Interface mutations in a nanobody designed against Hazenella coriacea signal peptidase I

The target is signal peptidase I from Hazenella coriacea, a member of the enzyme family that removes signal peptides from exported proteins.

Target sequence, possibly a single domain of the protein: MSPNLDDGEIVVMKKAQGVERGEIIFFRSENYNYIKRVIGLPGDRLDLKGGRVYLNGSLLEERYLGQLDQIEIESIHVPKDHLFVLGDDRLNSIDSRHFGFIPIKNVEGIILQ

Starting binder, a 124-residue nanobody (VHH): EVQLVESGGGLVRAGGSLRLSCAASLRTSSFGGYVMGWFRQDPGKEREFVAAISGDGTITSYPDSVKGRFTISKDNARNAVYLQMNNLKPEDTAVYYCAVMETLSRRAADVDYWGQGTQVTVSS

The predicted pose of the binder on its target:
């Protein structure tokens, strides 16, 4: 039972208390494995405007971003037991803007930053 | 490759309802992997965003002009996307196009595949 990945990025463990906003998670969706950043937690309201994220009405500070897309999505309400995730490379990421919400039970681990 | 065929258009009086359907033909991938949308077009104008829905069917996006009146939904088992249009107005008259999109985008430029279109006409 070895909960790690090789090669300089380590997915060490699931947290017993769940996932926190801003963490980078490893999870499975459909037939693919993903590494994405948690943007929305259960109960969050999100709006995506001009590639920026507004969390519960306030602009989310995202220092890790480079180029932004121009996606406009309003009134995203993150359901219970689900996450909204985005890749940091916004132009090239397949993430919640594509497949929707991620069940928290699908989280396999957290990438240590 | 994806092929899209719309149906359900027609003539309806103002205040009425229509339900558009879009059947997708897929060669290799599941329909749940696609963002789907609806656009509409008057002759000589750019296609206008109407609705989009995420691959899992849970995230939707609408412009203010249709919000509260139109509902997009998706049936991944049937490879179909729908647009329920209620309280129709003469301004909703247009050719409606089903679309496969790169992401939940409002831009026609981000559409990968278009359907053939179905006419909706709303009379006074």
């Amino acid at each position: 039972m070895s909960p790690n990945l090789d090669d300089g990025e380590i997915v060490v463990m699931k947290k017993a208390q769940g996932v926190e906003r801003g963490e980078i998670i490893f999870f499975r969706s459909e037939n693919y494995n993903y590494i994405k950043r948690v943007i929305g937690l259960p109960g969050d309201r999100l709006d995506l405007k001009g590639g920026r994220v507004y969390l519960n009405g306030s602009l989310l500070e995202e220092r890790y971003l480079g180029q932004l897309d121009q996606i406009e999505i309003e009134s995203i309400h993150v359901p219970k037991d689900h996450l909204f995730v985005l890749g940091d490379d916004r132009l090239n990421s397949i993430d919640s803007r594509h497949f929707g919400f991620i069940p928290i039970k699908n989280v396999e681990g957290i990438i240590l930053q | 490759e994806v092929q899209l065929v719309e149906s359900g258009g027609g003539l309806v009086r103002a205040g009425g309802s229509l339900r558009l359907s879009c059947a997708a033909s897929l060669r290799t991938s599941s329909f749940g992997g696609y963002v789907m949308g609806w656009f509409r077009q008057d002759p000589g104008k750019e296609r206008e965003f109407v609705a989009a829905i995420s691959g899992d069917g849970t995230i939707t996006s609408y412009p203010d002009s249709v919000k509260g009146r139109f509902t997009i939904s998706k049936d991944n088992a049937r490879n179909a996307v729908y647009l329920q249009m209620n309280n129709l107005k003469p301004e909703d008259t247009a050719v409606y196009y089903c679309a496969v999109m790169e992401t939940l985008s409002r831009r026609a430029a981000d559409v990968d595949y278009w359907g053939q279109g179905t006419q909706v006409t709303v009379s006074s």

Numbering is sequential along each chain and follows no antibody scheme. The site on the target consists mainly of a loop-rich stretch from Asp69 to Ile76, the strand residue Phe84, and a short helix from Ser96 to Phe99 that leads into Gly100 and Phe101. All structures and binding changes described here are computed predictions, not measurements. Each variant is made from, and compared with, the best binder so far, called the reference.

The first variant carries T58S in CDR2, where Thr58 rests against target Phe101. The predicted complex is about as tight as that of the starting design, which remains the reference. Ser58 meets the same ring, suggesting that the threonine methyl group adds little here.

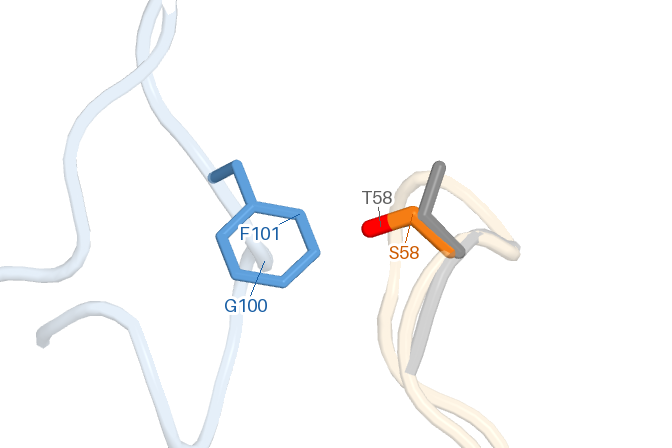
T58S beside target Gly100 and Phe101, with the old side chain in gray, the new one in orange and target residues in blue. These views use one predicted model apiece and draw its polar contacts as dashes; the discussion ignores those that don't recur across predictions.

In V35E+G55R+T58S, the same serine joins two mutations around target His98, which touches Val35 of CDR1 and shares a backbone hydrogen bond with Gly55 of CDR2. Swapped into the reference, the set is predicted to impair binding and is dropped. Glu35 and Ser58 keep their partners, but Arg55 only grazes target His98 and Phe99, and the backbone bonds from binder positions 55 and 56 to those residues disappear. CDR2 seems to loosen from the helix, although no single mutation can be blamed.

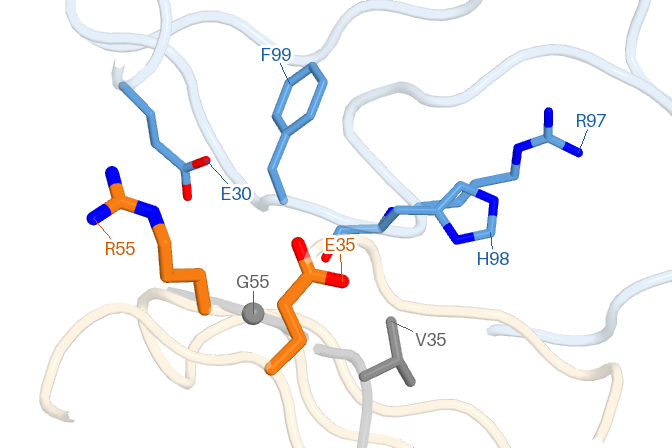
G55R and V35E with target Glu30, Arg97, His98 and Phe99.

S54P+T58V+S105V replaces Ser54, which lightly brushes target His98 to Gly100, Thr58 beside target Phe101, and Ser105 of CDR3, which has no stable partner. The predicted affinity trails that of the reference by a wide margin, and the variant is discarded. No reliable binding pose emerges. Proline removes a backbone NH and may distort CDR2, but its effect cannot be separated from those of the valines.

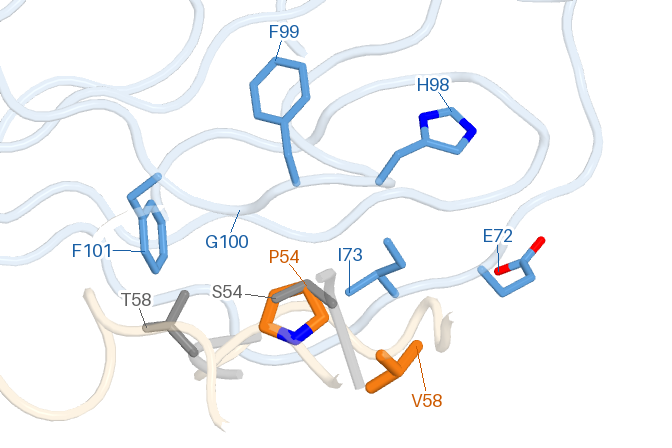
S54P and T58V with target Glu72, Ile73 and His98 to Phe101.

V35S changes only the valine lying against target His98. The resulting complex is expected to be far looser, so Val35 stays. The binder can no longer be placed with confidence. Serine is smaller and more polar, and probably fails to supply the nonpolar surface on which the histidine rests.

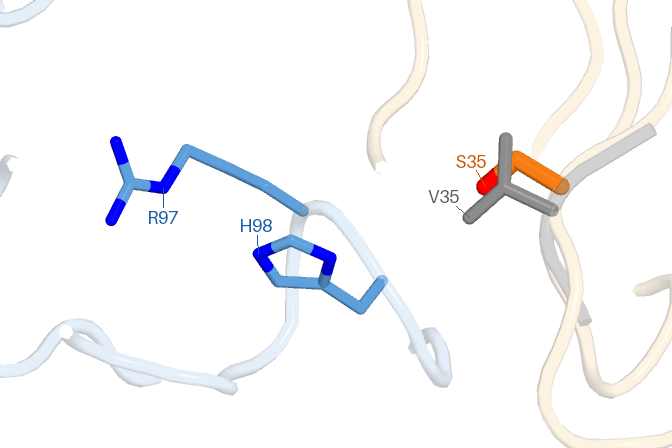
V35S with target Arg97 and His98.

D56H+I59Y alters two CDR2 residues. Asp56 lies against target Phe99 and Gly100 and hydrogen-bonds to the target backbone at Phe99 and Phe101, while Ile59 sits among target Ile76, Phe84, Gly100 and Phe101. The pair is predicted to impair binding severely and is not kept. With the pose uncertain, one can only infer that either ring may be too bulky for these close contacts.

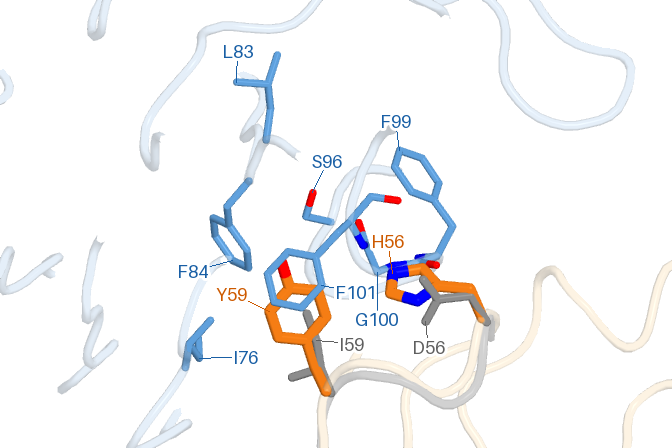
D56H and I59Y laid onto the reference pose, with target Ile76, Phe84 and Phe99 to Phe101.

S54Y puts a large aromatic residue where Ser54 just reaches target His98, Phe99 and Gly100. Computed affinity falls far below that of the reference, and the serine is retained. No dependable complex is obtained. Position 54 may have little room, so that tyrosine pushes the neighbouring backbone away from the target.

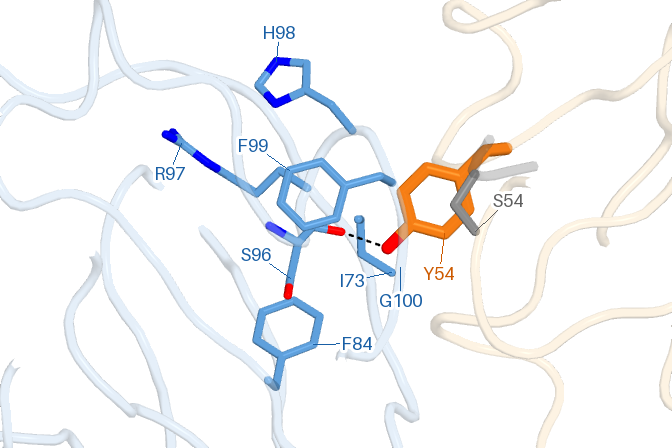
S54Y with target Ile73, Phe84 and Ser96 to Gly100.

T103I+R106K lies in CDR3, where Thr103 touches target Ile71 and hydrogen-bonds to the backbone of target Arg97, and Arg106 bonds to the backbone of target Glu72. The modelled complex is tighter, and this variant becomes the reference. Ile103 gives up the hydrogen bond but nestles against target Ile71 and Arg97. Lys106 lies along target Glu72, forming a backbone hydrogen bond and a salt bridge with it. Elsewhere, Thr58 replaces Asp56 in bonding to the target Phe101 backbone, and target Glu74 loses both its salt bridge to framework Lys67 and its repulsive proximity to framework Asp64. Added nonpolar contact and charge pairing could each contribute.

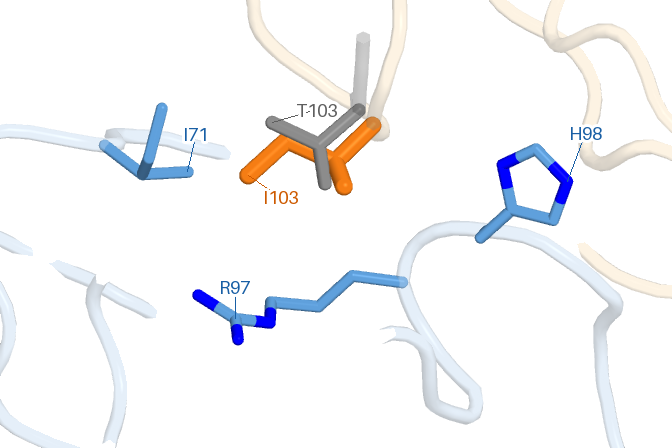
T103I with target Ile71, Arg97 and His98.

V35T+E102S+L104Q changes Val35, which touches target His98, and Glu102, whose backbone bonds to that histidine. It also replaces Leu104, which contacts target Ile73 and Arg97 and pairs with the latter's backbone. Introduced into the reference, these mutations weaken predicted binding and are dropped. Thr35 hydrogen-bonds to target His98 and Ser102 keeps the backbone bond, but Gln104 retains only target Ile73. The pose shifts, separating Ile103 from target Arg97 and reducing the contact of Lys106 with target Glu72. The new polar bonds apparently do not repay the lost CDR3 packing.

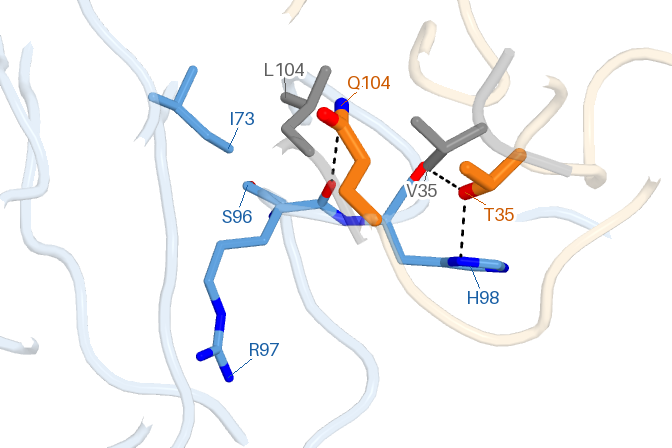
L104Q and V35T with target Ile73 and Ser96 to His98.

D56N neutralizes Asp56, which in this reference touches target Phe99 and pairs with its backbone. The predicted affinity exceeds that of the reference, and the mutation is carried forward. Asn56 keeps those contacts, reaches target Gly100, and adds hydrogen bonds to the target backbone at Phe99 and Phe101. The likely reason is that an amide, at nearly the same size as a carboxylate, can donate hydrogen bonds as well as accept them, and costs less to shield from water.

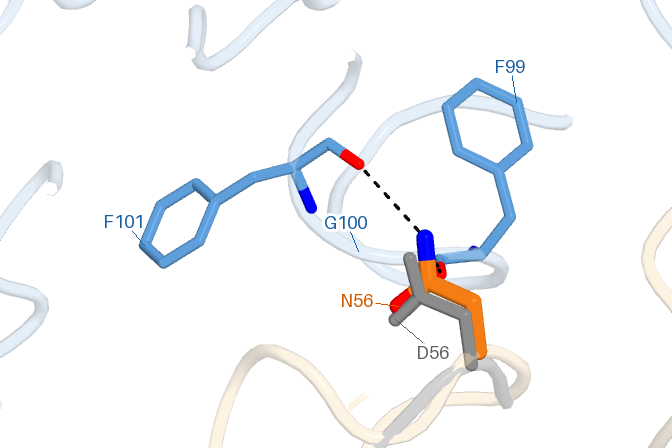
D56N with target Phe99, Gly100 and Phe101.

V35N introduces an amide in place of the valine against target His98. The complex is predicted to be much looser, and the reference is unchanged. Asn35 only skims target Arg97 and His98. Gly55 and Asn56 lose their backbone pairing with the target helix, although CDR3 gains contacts with target Glu72 and Glu74. Together with V35S, this suggests that a compact nonpolar residue here helps seat the helix against CDR2.

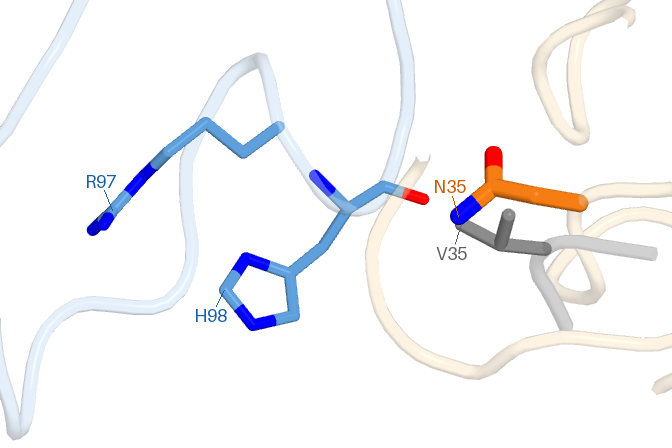
V35N with target Arg97 and His98.

F31L+I59R replaces Phe31 of CDR1, which has no lasting target contact, and Ile59, which covers the target patch around Ile76, Phe84 and Phe101. The change sharply reduces predicted binding and is rejected. No trustworthy pose remains. A long, charged side chain on a hydrophobic patch is a plausible cause, though Leu31 could also alter the shape of CDR1.

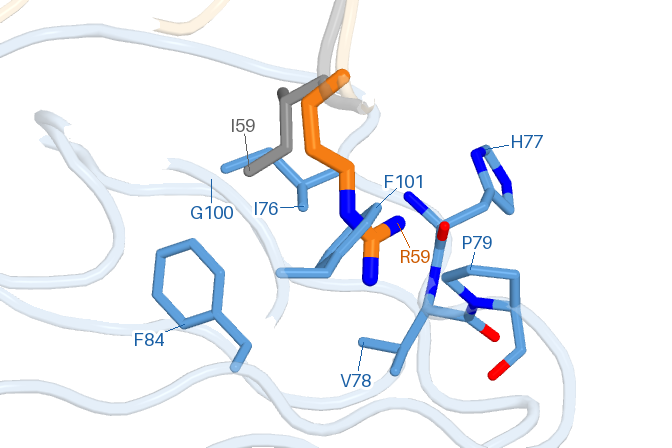
I59R laid onto the reference pose, with target Ile76 to Pro79, Phe84, Gly100 and Phe101.

S105Y+K106P changes Ser105, now in glancing contact with target Ile71 to Ile73, and Lys106, which holds target Glu72 through packing and a backbone bond and here forms its salt bridge with target Glu74. The expected affinity is far lower than that of the reference, so neither mutation is kept. Tyr105 scarcely reaches target Glu72, and Pro106 has no stable partner. Binder Ile59 and Ser61 also lose contact with target Ile76 and Ile73, respectively. Proline offers neither a backbone NH nor a charge, which could explain the loss, although the bulky tyrosine may contribute.

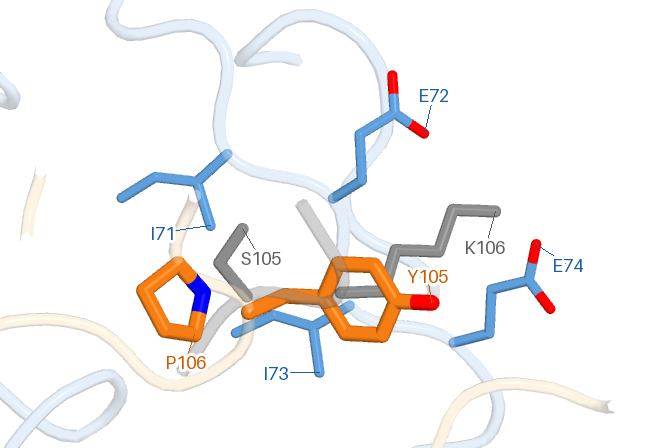
S105Y and K106P with target Ile71 to Glu74.

S29F+G55R+E102R spans all three CDRs. Ser29 makes no consistent target contact, while Gly55 and Glu102 both hydrogen-bond to target His98 through their backbones. The computed complex is tighter, and all three mutations enter the reference. Arg55 keeps its backbone bond and also lies across target His98 and Phe99, whereas Arg102 only brushes target His98 and Phe29 remains without a partner. The added packing may help, as may a positive charge near the acidic target loop, but neither is tested alone. G55R also appeared in the weaker variant containing V35E, so its surroundings probably matter.

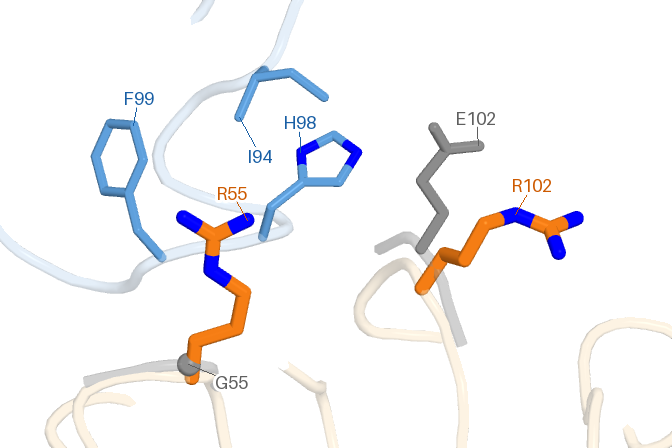
G55R and E102R with target Ile94, His98 and Phe99.

R55K keeps the positive charge of the arginine lying on target His98 and Phe99. Swapped into the reference, it is predicted to impair binding, so Arg55 stays. Lys55 makes the same contacts, which therefore do not explain the result. The flat guanidinium group may simply suit aromatic rings better than a lysine amine does.

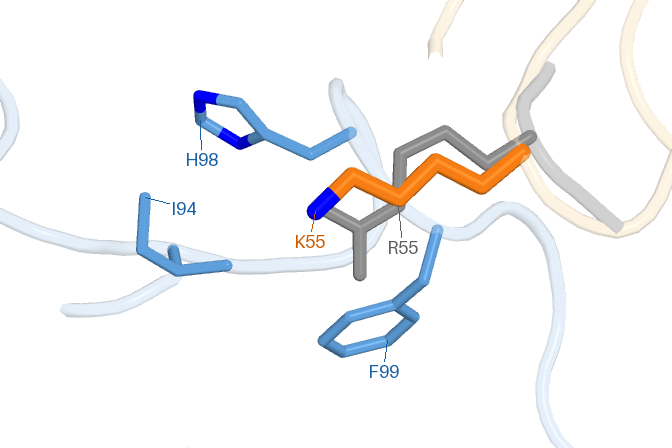
R55K with target Ile94, His98 and Phe99.

L104D+K106H replaces Leu104, which contacts target Ile73 and Arg97, and Lys106, now salt-bridged to both target Glu72 and Glu74. Both binder residues also pair with the target backbone. The modelled affinity trails the reference badly, and the variant is set aside. Its pose is unresolved. Aspartate puts a charge where a nonpolar side chain lay, and histidine is mostly neutral, so both plausibly fit this acidic region poorly.

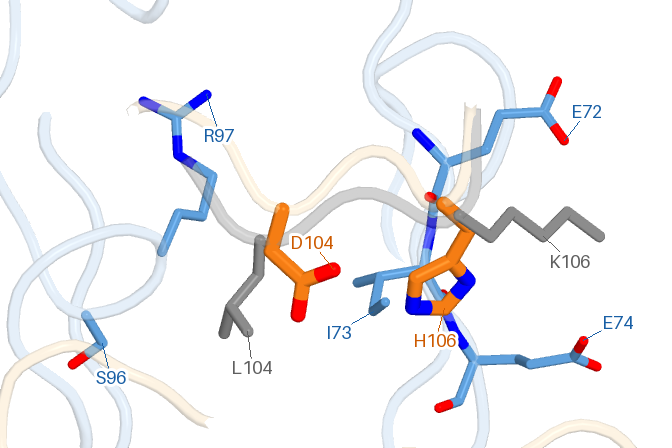
K106H and L104D laid onto the reference pose, with target Glu72 to Glu74, Ser96 and Arg97.

T58S+A108V changes Thr58, which touches target Phe101 and bonds to its backbone, and Ala108 of CDR3, which has no regular target contact. The predicted complex is tighter, and the variant becomes the reference. Ser58 preserves both interactions, and Val108 gains none. Elsewhere, Arg102 forms a salt bridge with target Asp69 and Ser105 bonds to the backbone of target Glu72, while Lys106 loses its salt bridge to that glutamate. Since T58S alone was neutral in the starting design, Val108 may act by adjusting CDR3, but the changed background leaves this uncertain.

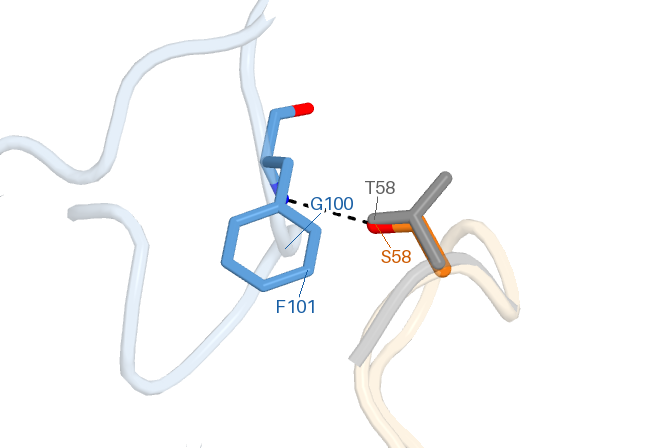
T58S with target Gly100 and Phe101.

I59E+I103F replaces Ile59, on the target patch around Phe84, and Ile103, set among target Ile71, Arg97 and His98. Placed in the reference, the pair greatly weakens predicted binding and is not adopted. The binder has no well-defined position on the target. A carboxylate on a hydrophobic surface, an oversized ring at position 103, or both could be responsible.

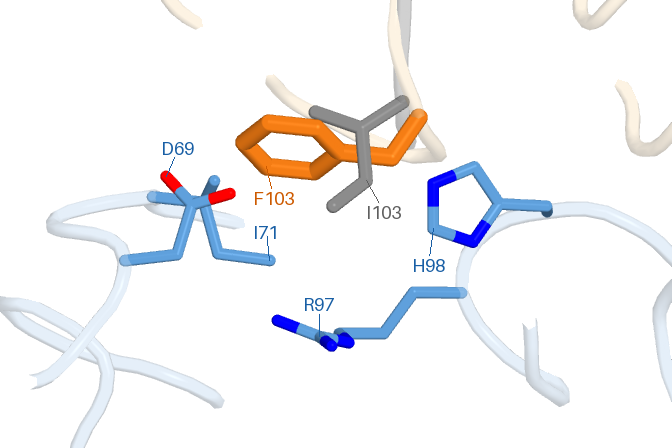
I103F laid onto the reference pose, with target Asp69, Ile71, Arg97 and His98.

The best design overall carries S29F+G55R+D56N+T58S+E102R+T103I+R106K+A108V. It is predicted to bind far better than the starting design, with a confidently modelled interface.

Final sequence: EVQLVESGGGLVRAGGSLRLSCAASLRTFSFGGYVMGWFRQDPGKEREFVAAISRNGSITSYPDSVKGRFTISKDNARNAVYLQMNNLKPEDTAVYYCAVMRILSKRVADVDYWGQGTQVTVSS

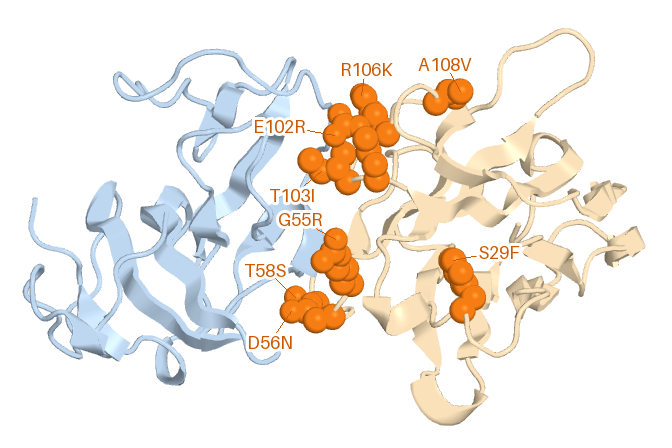
The whole final complex, with the target in pale blue, the binder in pale orange and side chains that differ from the start as orange spheres.

The predictions favor a binder that hydrogen-bonds to the exposed target backbone from Arg97 to Phe101 and surrounds those bonds with aliphatic side chains. In CDR2, they prefer arginine to lysine at position 55, over target His98 and Phe99, and asparagine to aspartate at 56, while serine or threonine serves at 58. The nonpolar support comes from Val35 against target His98, Ile59 among target Ile76, Phe84 and Phe101, and Ile103 and Leu104 around target Arg97. Along the acidic target loop, the favored design presents a positively charged CDR3, with Arg102 paired to target Asp69, Lys106 to target Glu74, and Ser105 to Arg107 bonding to the target backbone.

The predictions argue most directly against small polar residues at binder position 35 and a bulky ring at 54. Less certainly, because these mutations came only in combination, they disfavor charged or aromatic residues at 59, polar or acidic residues at 104, phenylalanine at 103, histidine at 56 or 106, and proline at 54 or 106.